# Nanobody mutations against a bacterial release factor domain protein

The starting design is a 113-residue nanobody modelled against loops and helices of a bacterial prokaryotic-type class I peptide chain release factors domain-containing protein. All structures and outcomes here are computed predictions, with no experimental test behind them.

Target sequence: MTGTAPGAYPFLALADQVFLKQCILDVYTASGPGGQKRNRTYSAVRLTHRPTGLSACAEESRSQHENRERALRRLKIILALRLRALPEHDWNLPEELLPYFQPAVIRMNPKNEHYPLFCAAMLDLLFRQRGSLSTTARVLGISTAQCGPLFVISKELMAAANAIRAQFGLKPIKH

Starting binder: DVQLVESGGGLVQPGGSLRLSCAASESTFSETEMAWYRQGPGEQRELVAVITSSGTASYADSVKGRFTISRDNAKNMVYLLMSNLRPEDTAVYYCNRLLGDPWGQGTQVTVSS

The two are predicted to dock like this:
């Protein structure tokens, strides 16, 4: 986990075209059966985010365009999971997330376009609260029991939340 | 126990303004993110504005630039100043903690000519 003053939000809030200008794009041939010298198709993509040095790859498609979209999404998730806003910055719910907050239900799933931002916002809050579910719950206005489920909508989100908790000597969230 | 009393609603013409108030009885009010939600006829309740304990606000796109949320931690009050109101703003407005339960009665806002 790497702390920066405002965390991942300034990067995740950028339009994709602007975000990609901050990246180095590498195109290469994917490894695999029949992908040797004879059939060199430059469709695999690696994106490296220059300000952070974090990177992501995608090789699943024969389309470079599709692999770029996959790598972009993966890179944004990596930024959200790995970059934390330092505690001196006030935590606020990013405006892009308001439509997904309804009474009794947060409507967020891993395929949503704002899922990386959701992960970043929730993990920044948890980190600001030193991994404590009880004080995180207080900020959100819910019970501690209601708070844990917010961090387990995906395996990678739960793993990142538990890494934060371990950093502060706390037990993992049970699911 | 949290008690929430919303007030300030009413009938207003398009382009008009209203100021909603919310009295909260929670002793930890100053530590909790507070919000205004609204529920139109036949719709689910939706989040329209959020304010942190220190006064930083976030707004739904549908109200940004027209609504202003504020709070007074000394009085345990939250406010929603609504300007340039439109018929689609017609709803019952509720205040609460960001994800809180239970809910107050709300206050009706009707925007109609």
């Amino acid at each position: 986990m790497t702390g920066t003053a405002p965390g991942a939000y300034p990067f995740l809030a950028l339009a994709d075209q602007v975000f990609l200008k901050q990246c180095i794009l590498d195109v290469y041939t994917a490894s695999g059966p029949g992908g040797q010298k004879r059939n060199r198709t430059y469709s695999a993509v690696r994106l490296t985010h220059r300000p952070t040095g974090l990177s992501a790859c995608a090789e699943e498609s024969r389309s470079q365009h599709e692999n770029r979209e996959r790598a972009l999404r993966r890179l944004k998730i990596i930024l959200a999971l790995r970059l934390r806003a330092l505690p001196e910055h006030d935590w606020n719910l990013p405006e892009e997330l308001l439509p997904y907050f309804q009474p009794a239900v947060i409507r967020m799933n891993p395929k949503n376009e704002h899922y990386p931002l959701f992960c970043a916002a929730m993990l920044d809050l948890l980190f600001r609260q030193r991994g404590s579910l009880s004080t995180t719950a207080r900020v959100l206005g819910i019970s501690t029991a209601q708070c844990g489920p917010l961090f387990v909508i995906s395996k990678e989100l739960m793993a990142a939340a538990n890494a934060i908790r371990a950093q502060f000597g706390l037990k993992p969230i049970k699911h | 126990d949290v008690q929430l009393v919303e007030s300030g609603g009413g009938l207003v013409q398009p382009g008009g303004s209203l100021r909603l108030s919310c009295a909260a009885s929670e002793s930890t009010f100053s530590e909790t993110e507070m919000a205004w939600y609204r529920q139109g006829p036949g719709e689910q309740r939706e989040l329209v504005a959020v304010i942190t304990s220190s006064g930083t606000a976030s707004y739904a796109d549908s109200v940004k630039g027209r609504f202003t949320i504020s709070r007074d931690n000394a009085k345990n009050m939250v406010y929603l100043l609504m300007s340039n109101l439109r018929p689609e703003d017609t709803a019952v407005y509720y205040c609460n903690r960001l994800l809180g339960d239970p809910w107050g009665q709300g206050t009706q806002v009707t925007v109609s000519s």

Residues are numbered sequentially along each chain, not by an antibody scheme. The binder's CDR1 lies against target Trp91, Arg138 and Val139, while CDR2 hydrogen bonds along target Asp90 to Glu95. In CDR3, binder Leu98 and Leu99 meet a hydrophobic patch formed by target Leu93, Phe101, Ile106, Leu140 and Ile142. The framework also takes part, notably around target Pro103.

## 1. V50I + Y59N

Binder Val50 rests against target Leu98, and the backbone of binder Tyr59 hydrogen bonds to target Glu95. Mutating both gives a large predicted loss, so the starting design remains the running best.

The variant cannot be placed reliably on the target. Isoleucine may crowd the interface, or the tyrosine ring may have supported CDR2, but the effects cannot be separated.

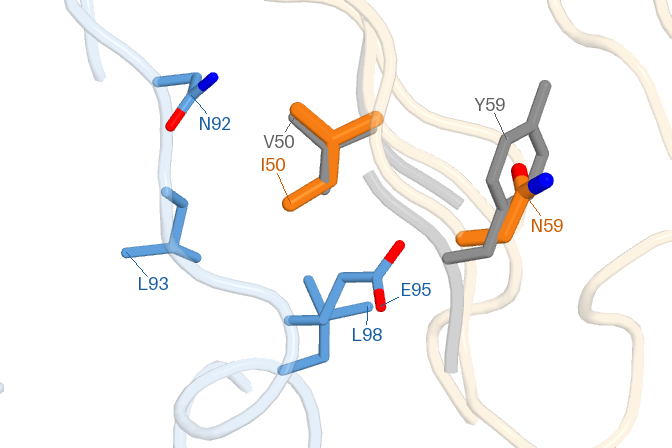
V50I + Y59N near target Glu95 and Leu98, with old side chains in gray, new ones in orange and target residues in blue. The close-ups each come from a single predicted structure, whose polar contacts are dashed; some don't hold up in repeat predictions, and the text doesn't count them.

## 2. D101E

Binder Asp101, in CDR3, has no consistent contact with the target. With glutamate there, predicted binding is improved, and the mutation is carried forward.

Binder Glu101 lies against target Ala104. The extra methylene probably gives it the reach to meet this loop while keeping the same charge.

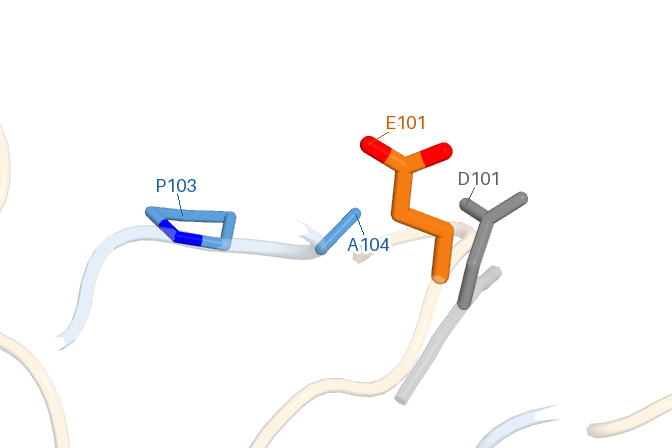
D101E beside target Pro103 and Ala104.

## 3. T52V

In the running best, binder Thr52 of CDR2 sits against target Asn92. The valine variant is predicted to bind much more weakly and is dropped.

Binder Val52 contacts target Asp90 instead, and hydrogen bonds from binder Arg97 and Leu99 to the backbones of target Gly141 and Ala104 disappear. Valine is about the size of threonine, which suggests that the hydroxyl matters in these polar surroundings.

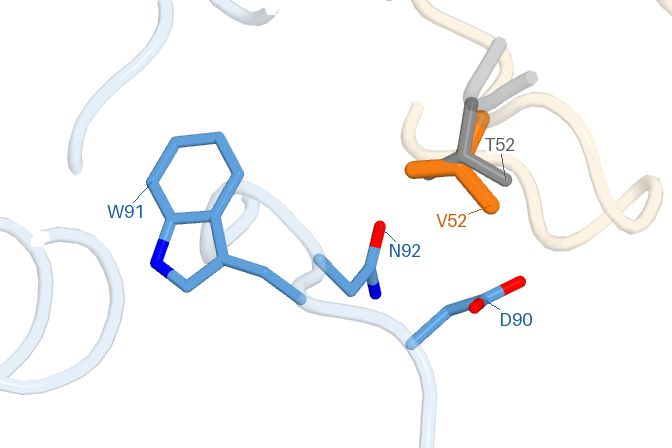
T52V with target Asp90, Trp91 and Asn92.

## 4. T56R + A57T

Binder Thr56 hydrogen bonds to target Asp90 and leans on target Asn92, which binder Ala57 only grazes. The modelled interaction gets stronger, and both mutations join the running best.

Binder Arg56 lies along both target residues and hydrogen bonds to the Asp90 backbone, while the backbone of binder Thr57 bonds to target Asn92. This closer fit seems to outweigh the loss of binder Glu31's packing and of hydrogen bonds from binder Ser54 and Arg97. Neither mutation can be credited alone.

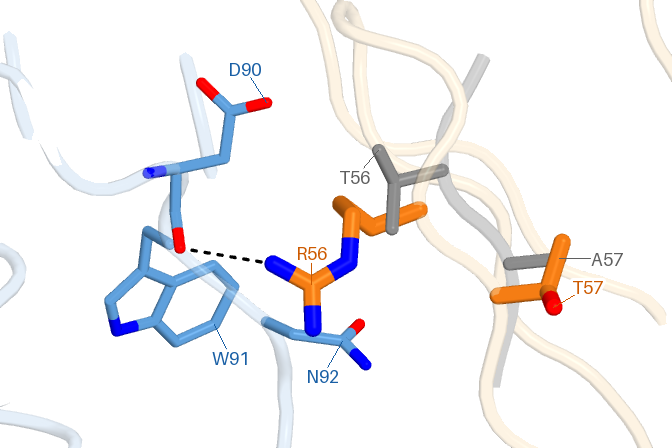
T56R + A57T along target Asp90, Trp91 and Asn92.

## 5. G100L

Binder Gly100, in CDR3, brushes target Pro103, Leu140 and Gly141. Predicted affinity is far lower with leucine, so glycine stays.

No dependable binding arrangement emerges. A side chain here may lack room, or may disfavor a backbone shape that glycine adopts easily.

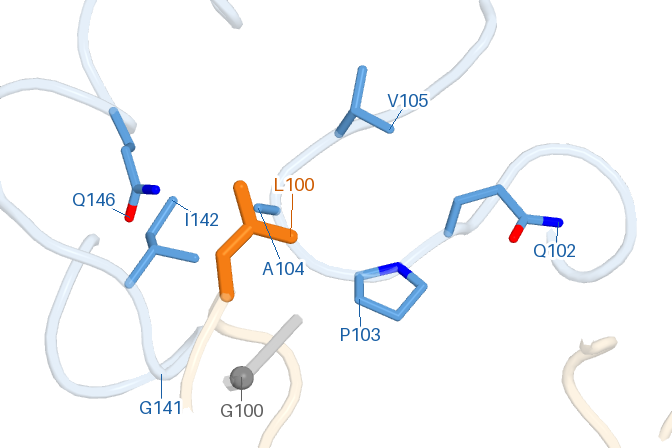
G100L laid onto the earlier design's pose, near target Pro103, Ala104 and Gly141.

## 6. L99T

Binder Leu99 nestles among target Phe101, Ile106, Leu140 and Ile142, and its backbone hydrogen bonds to those of target Ala104 and Leu140. Predicted binding is sharply reduced, and the mutation is discarded.

The variant's position on the target is uncertain. Threonine, shorter and more polar, probably fills this hydrophobic site poorly.

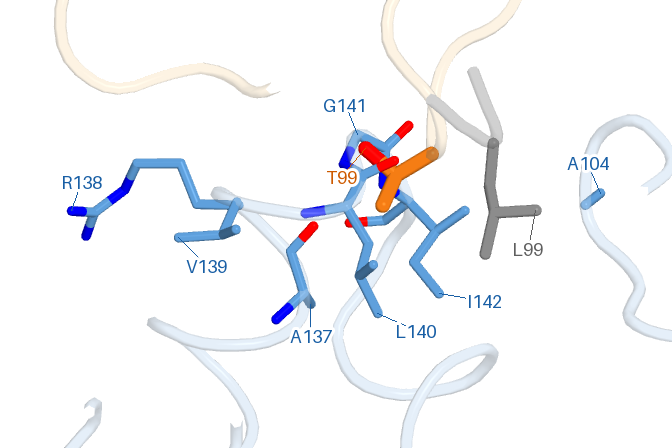
L99T laid onto the earlier design's pose, near target Ala104, Leu140 and Ile142.

## 7. S54Y + E101F

At this stage binder Ser54 only skims target Asp90, and binder Glu101 lightly touches target Pro103 and Ala104. The step brings a large predicted loss and is not kept.

Binder Tyr54 contacts and hydrogen bonds to target Arg128, binder Glu31 again lies against target Arg138, and the new phenylalanine hardly reaches target Ala104. These contacts do not explain the loss, though an exposed hydrophobic ring in place of a charge may contribute.

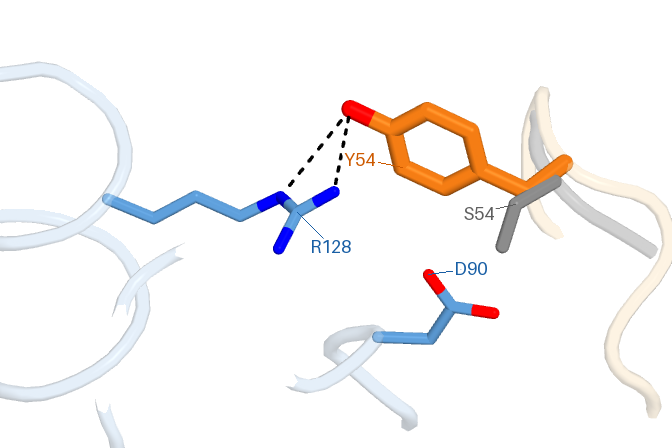
S54Y with target Asp90 and Arg128.

## 8. T57V + S58Q

Binder Thr57 hydrogen bonds through its backbone to target Asn92, while binder Ser58 bonds to target Asn92 and the Leu93 backbone. The modelled interaction gets much weaker, and the running best stands.

No reliable complex is predicted. Glutamine may be too long to reproduce serine's close hydrogen bonds, although the valine could share responsibility.

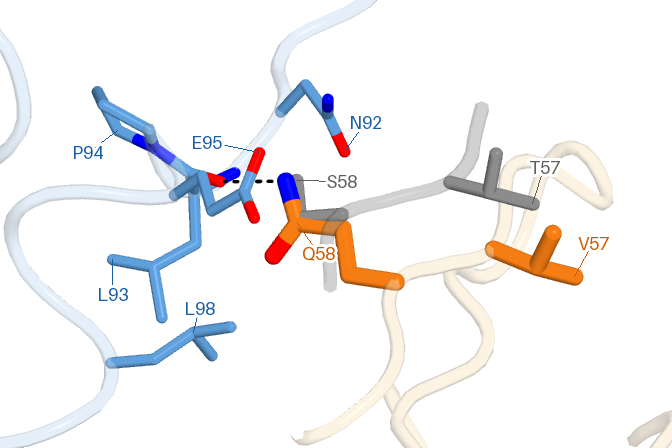
T57V + S58Q near target Asn92, Leu93 and Glu95.

## 9. S54T + L99V

Binder Ser54 is marginally in contact with target Asp90, whereas binder Leu99 sits well into the hydrophobic patch. This pair is predicted to bind far more weakly and is set aside.

The new contacts cannot be assigned with confidence. Valine may be too short for the patch despite being hydrophobic, which would fit step 6, but this step does not isolate it.

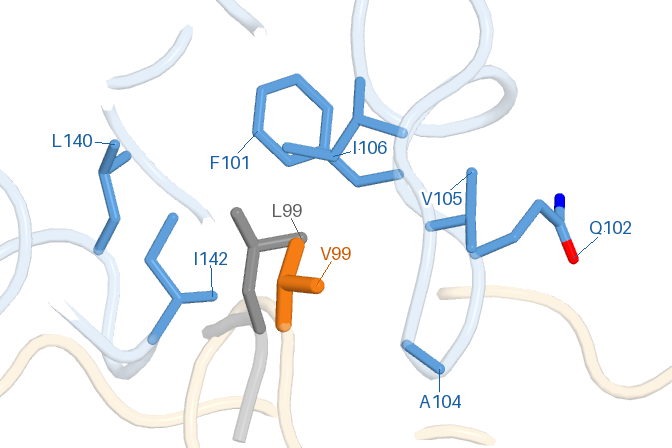
L99V among target Phe101, Ile106, Leu140 and Ile142.

## 10. S54D + L98V

Binder Ser54 lies just within reach of target Asp90, and binder Leu98 presses against target Leu93 and Phe101. Predicted affinity is much lower, so neither mutation is retained.

The variant has no well-defined placement. Repulsion between the new aspartate and target Asp90 is one plausible cause, and poorer packing by the smaller valine is another.

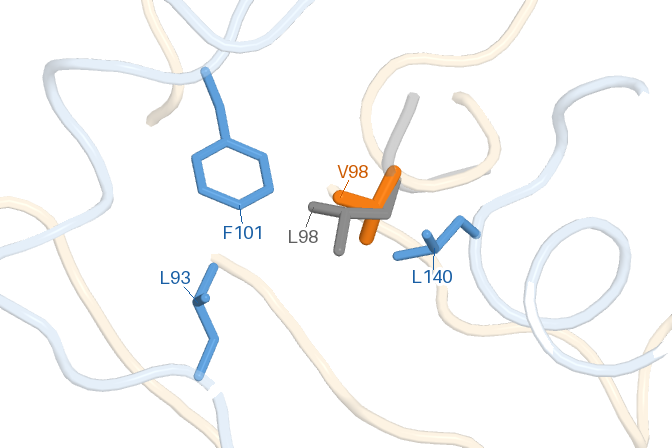
L98V laid onto the earlier design's pose, with target Leu93, Phe101 and Leu140.

## 11. S54Y + R56N

Binder Ser54 grazes target Asp90, while binder Arg56 bonds to that residue's backbone and lies across it and target Asn92. Predicted binding is reduced, and the running best holds.

Binder Asn56 keeps only the contact with target Asn92, and binder Tyr54 scarcely meets target Asp90 and Arg128. Binder Glu31 regains its packing on target Arg138. Losing arginine's hold on the target loop is a likely cost, though the tyrosine may also play a part.

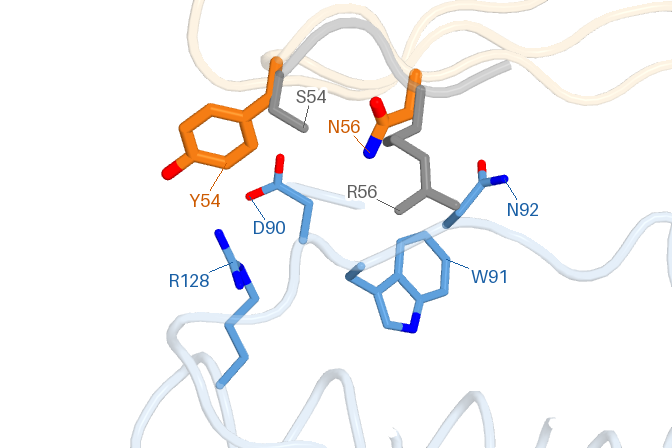
S54Y + R56N near target Asp90, Asn92 and Arg128.

## 12. S58A

Binder Ser58 hydrogen bonds to target Asn92 and the backbone of target Leu93. Removing its hydroxyl causes a large predicted loss, so serine stays.

Binder Ala58 makes only glancing contact with target Asn92, Leu93, Glu95 and Leu98. A restored bond between binder Ser54 and target Asp90 does not compensate, suggesting that the hydroxyl at binder position 58 anchors CDR2.

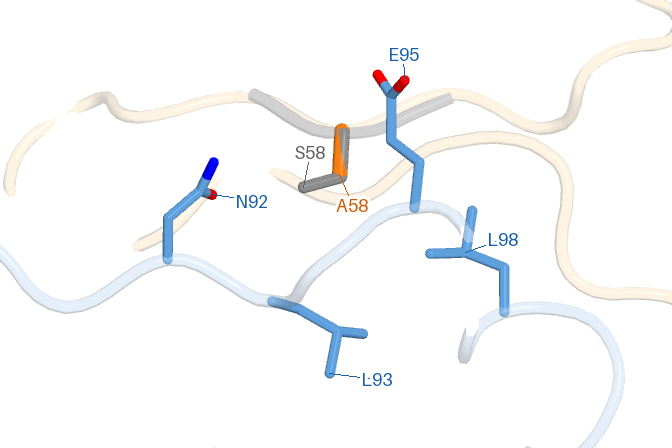
S58A with target Asn92, Leu93, Glu95 and Leu98.

## 13. S54R

Binder Ser54, in faint contact with target Asp90, now changes alone. Predicted binding is essentially unchanged, and the running best keeps serine.

Binder Arg54 rests on target Asp90 and forms a salt bridge with it, but also approaches the positively charged target Arg128. The attraction and repulsion may roughly cancel.

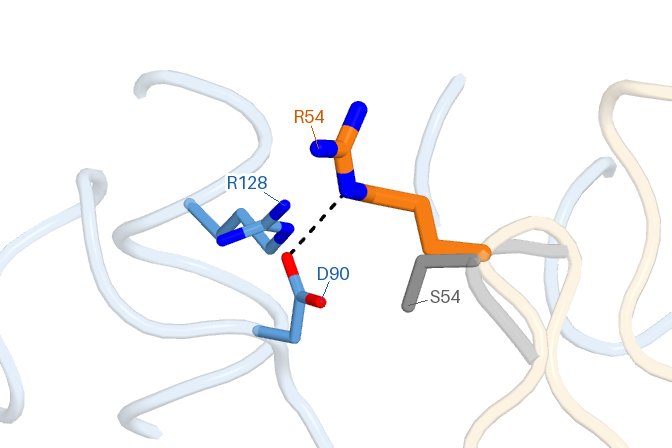
S54R with target Asp90 and Arg128.

## 14. E33I

Binder Glu33, in CDR1, lies against target Trp91 and Val139 and shares a backbone hydrogen bond with the latter. The isoleucine variant is predicted to bind more tightly and becomes the running best.

Binder Ile33 keeps those contacts. Nearby, binder Val50 gains packing against target Leu93 and Leu98, and binder Ser54 bonds to target Asp90. A hydrophobic side chain probably suits the tryptophan and valine better than a carboxylate, which is costly to shield from water.

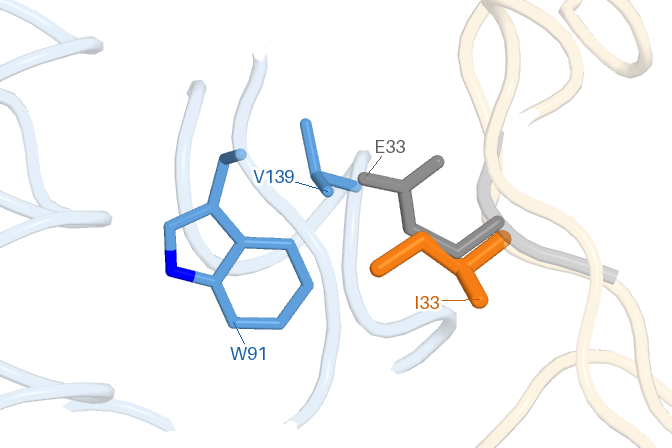
E33I against target Trp91 and Val139.

## 15. L99H + G100W

Binder Leu99 occupies the hydrophobic patch, and binder Gly100 skims target Pro103, Leu140 and Gly141. With both replaced, the modelled interaction gets far weaker, and the pair is rejected.

No trustworthy placement results. A polar ring in the patch and a bulky one in place of glycine could each disrupt CDR3.

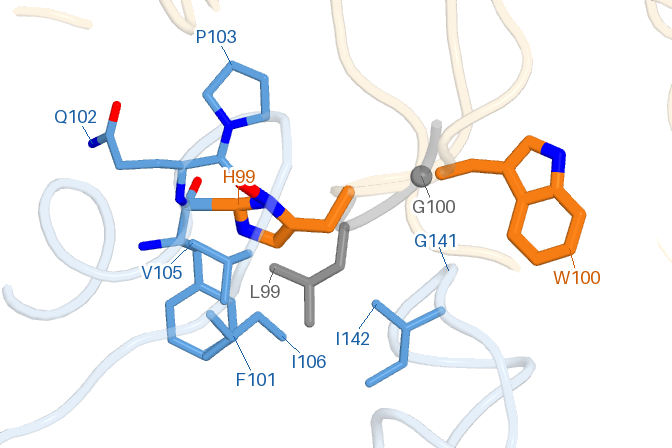
L99H + G100W near target Phe101, Pro103, Ile106 and Gly141.

## 16. L98Y

Binder Leu98 contacts target Leu93 and Phe101. Tyrosine makes predicted affinity much lower and is not carried forward.

Binder Tyr98 lies against target Leu93 and Leu98 and hydrogen bonds to the backbone of target Phe101, but the nanobody sits differently. The larger ring probably does not fit the original arrangement.

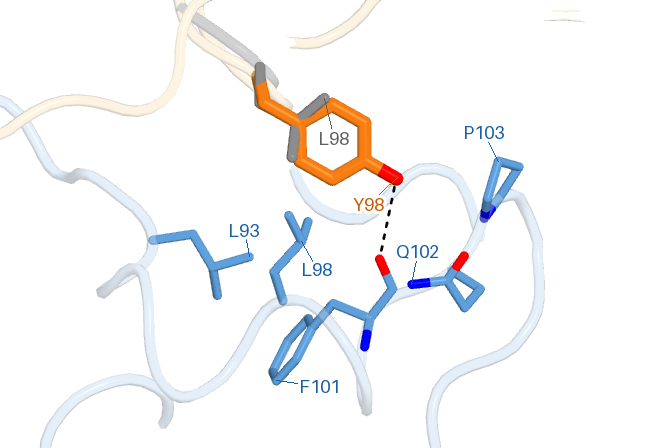
L98Y with the old binder laid onto the new pose, near target Leu93, Leu98 and Phe101.

## 17. E31Q + L99W

Binder Glu31 lies against target Arg138 in a salt bridge, and binder Leu99 fills the site around target Phe101 and Ile106. Predicted binding is greatly reduced, leaving the running best in place.

The modelled complex is too uncertain to show new contacts. Glutamine cannot form the salt bridge and tryptophan may overfill the site, so either could be responsible.

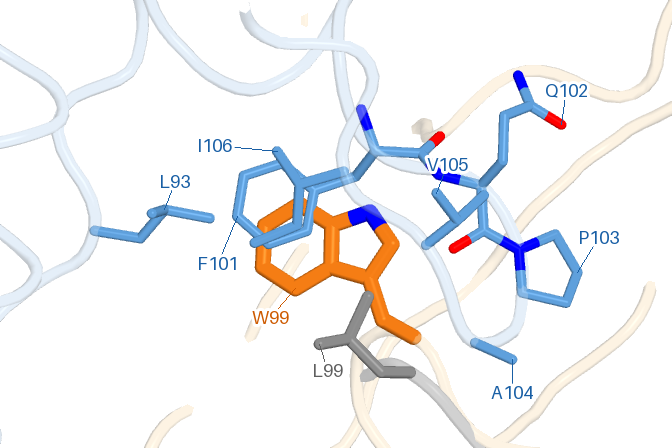
L99W laid onto the earlier design's pose, near target Phe101, Ala104 and Ile106.

## 18. I33P + G100N

Binder Ile33 contacts target Trp91 and Val139 and bonds to the latter's backbone, while binder Gly100 brushes target Pro103, Leu140 and Gly141. The result is a large predicted loss, and neither mutation is kept.

Binder Pro33 retains only its packing against target Val139. Binder Thr32 loses its bond to target Arg138, and binder Val50 loses its packing. There are gains too, including backbone bonds from binder Asn100 and Leu98 to target Gly141. Proline lacks an amide hydrogen and may unseat CDR1, although asparagine's effect is not isolated.

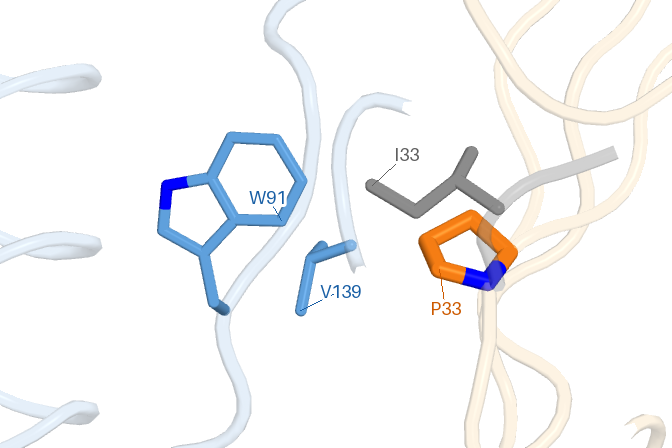
I33P with target Trp91 and Val139.

## The final design

The overall best is the design from step 14, carrying E33I + T56R + A57T + D101E. It is predicted to bind far more tightly than the start, and its interface is modelled with confidence.

Final binder: DVQLVESGGGLVQPGGSLRLSCAASESTFSETIMAWYRQGPGEQRELVAVITSSGRTSYADSVKGRFTISRDNAKNMVYLLMSNLRPEDTAVYYCNRLLGEPWGQGTQVTVSS

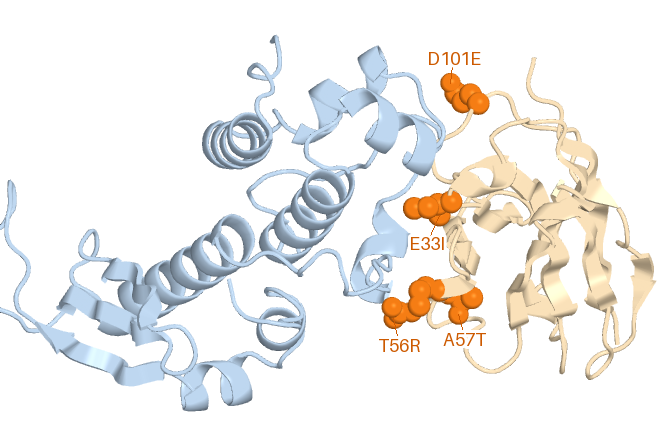
The whole final complex, with the target in pale blue, the binder in pale orange and side chains that differ from the start as orange spheres.

## What this target wants from a binder

In CDR3, the predictions favor leucine at binder positions 98 and 99 to fit the hydrophobic patch, glycine at 100, and glutamate at 101 to reach target Ala104. In CDR1, they favor a hydrophobic residue at binder position 33 that preserves the backbone bond to target Val139. Binder Glu31 and Lys64 keep salt bridges to target Arg138 and Glu95, though neither is varied alone.

CDR2 is predicted to do best with polar side chains along target Asp90 to Leu93: small hydroxyl-bearing residues at binder positions 52 and 58, and Arg56 together with Thr57. Binder position 54 accepts arginine without a predicted gain.

The predictions argue against removing those hydroxyls, resizing the CDR3 leucines or replacing the neighboring glycine, and probably against proline at binder position 33. They favor refining the existing fit over adding contacts that disturb it.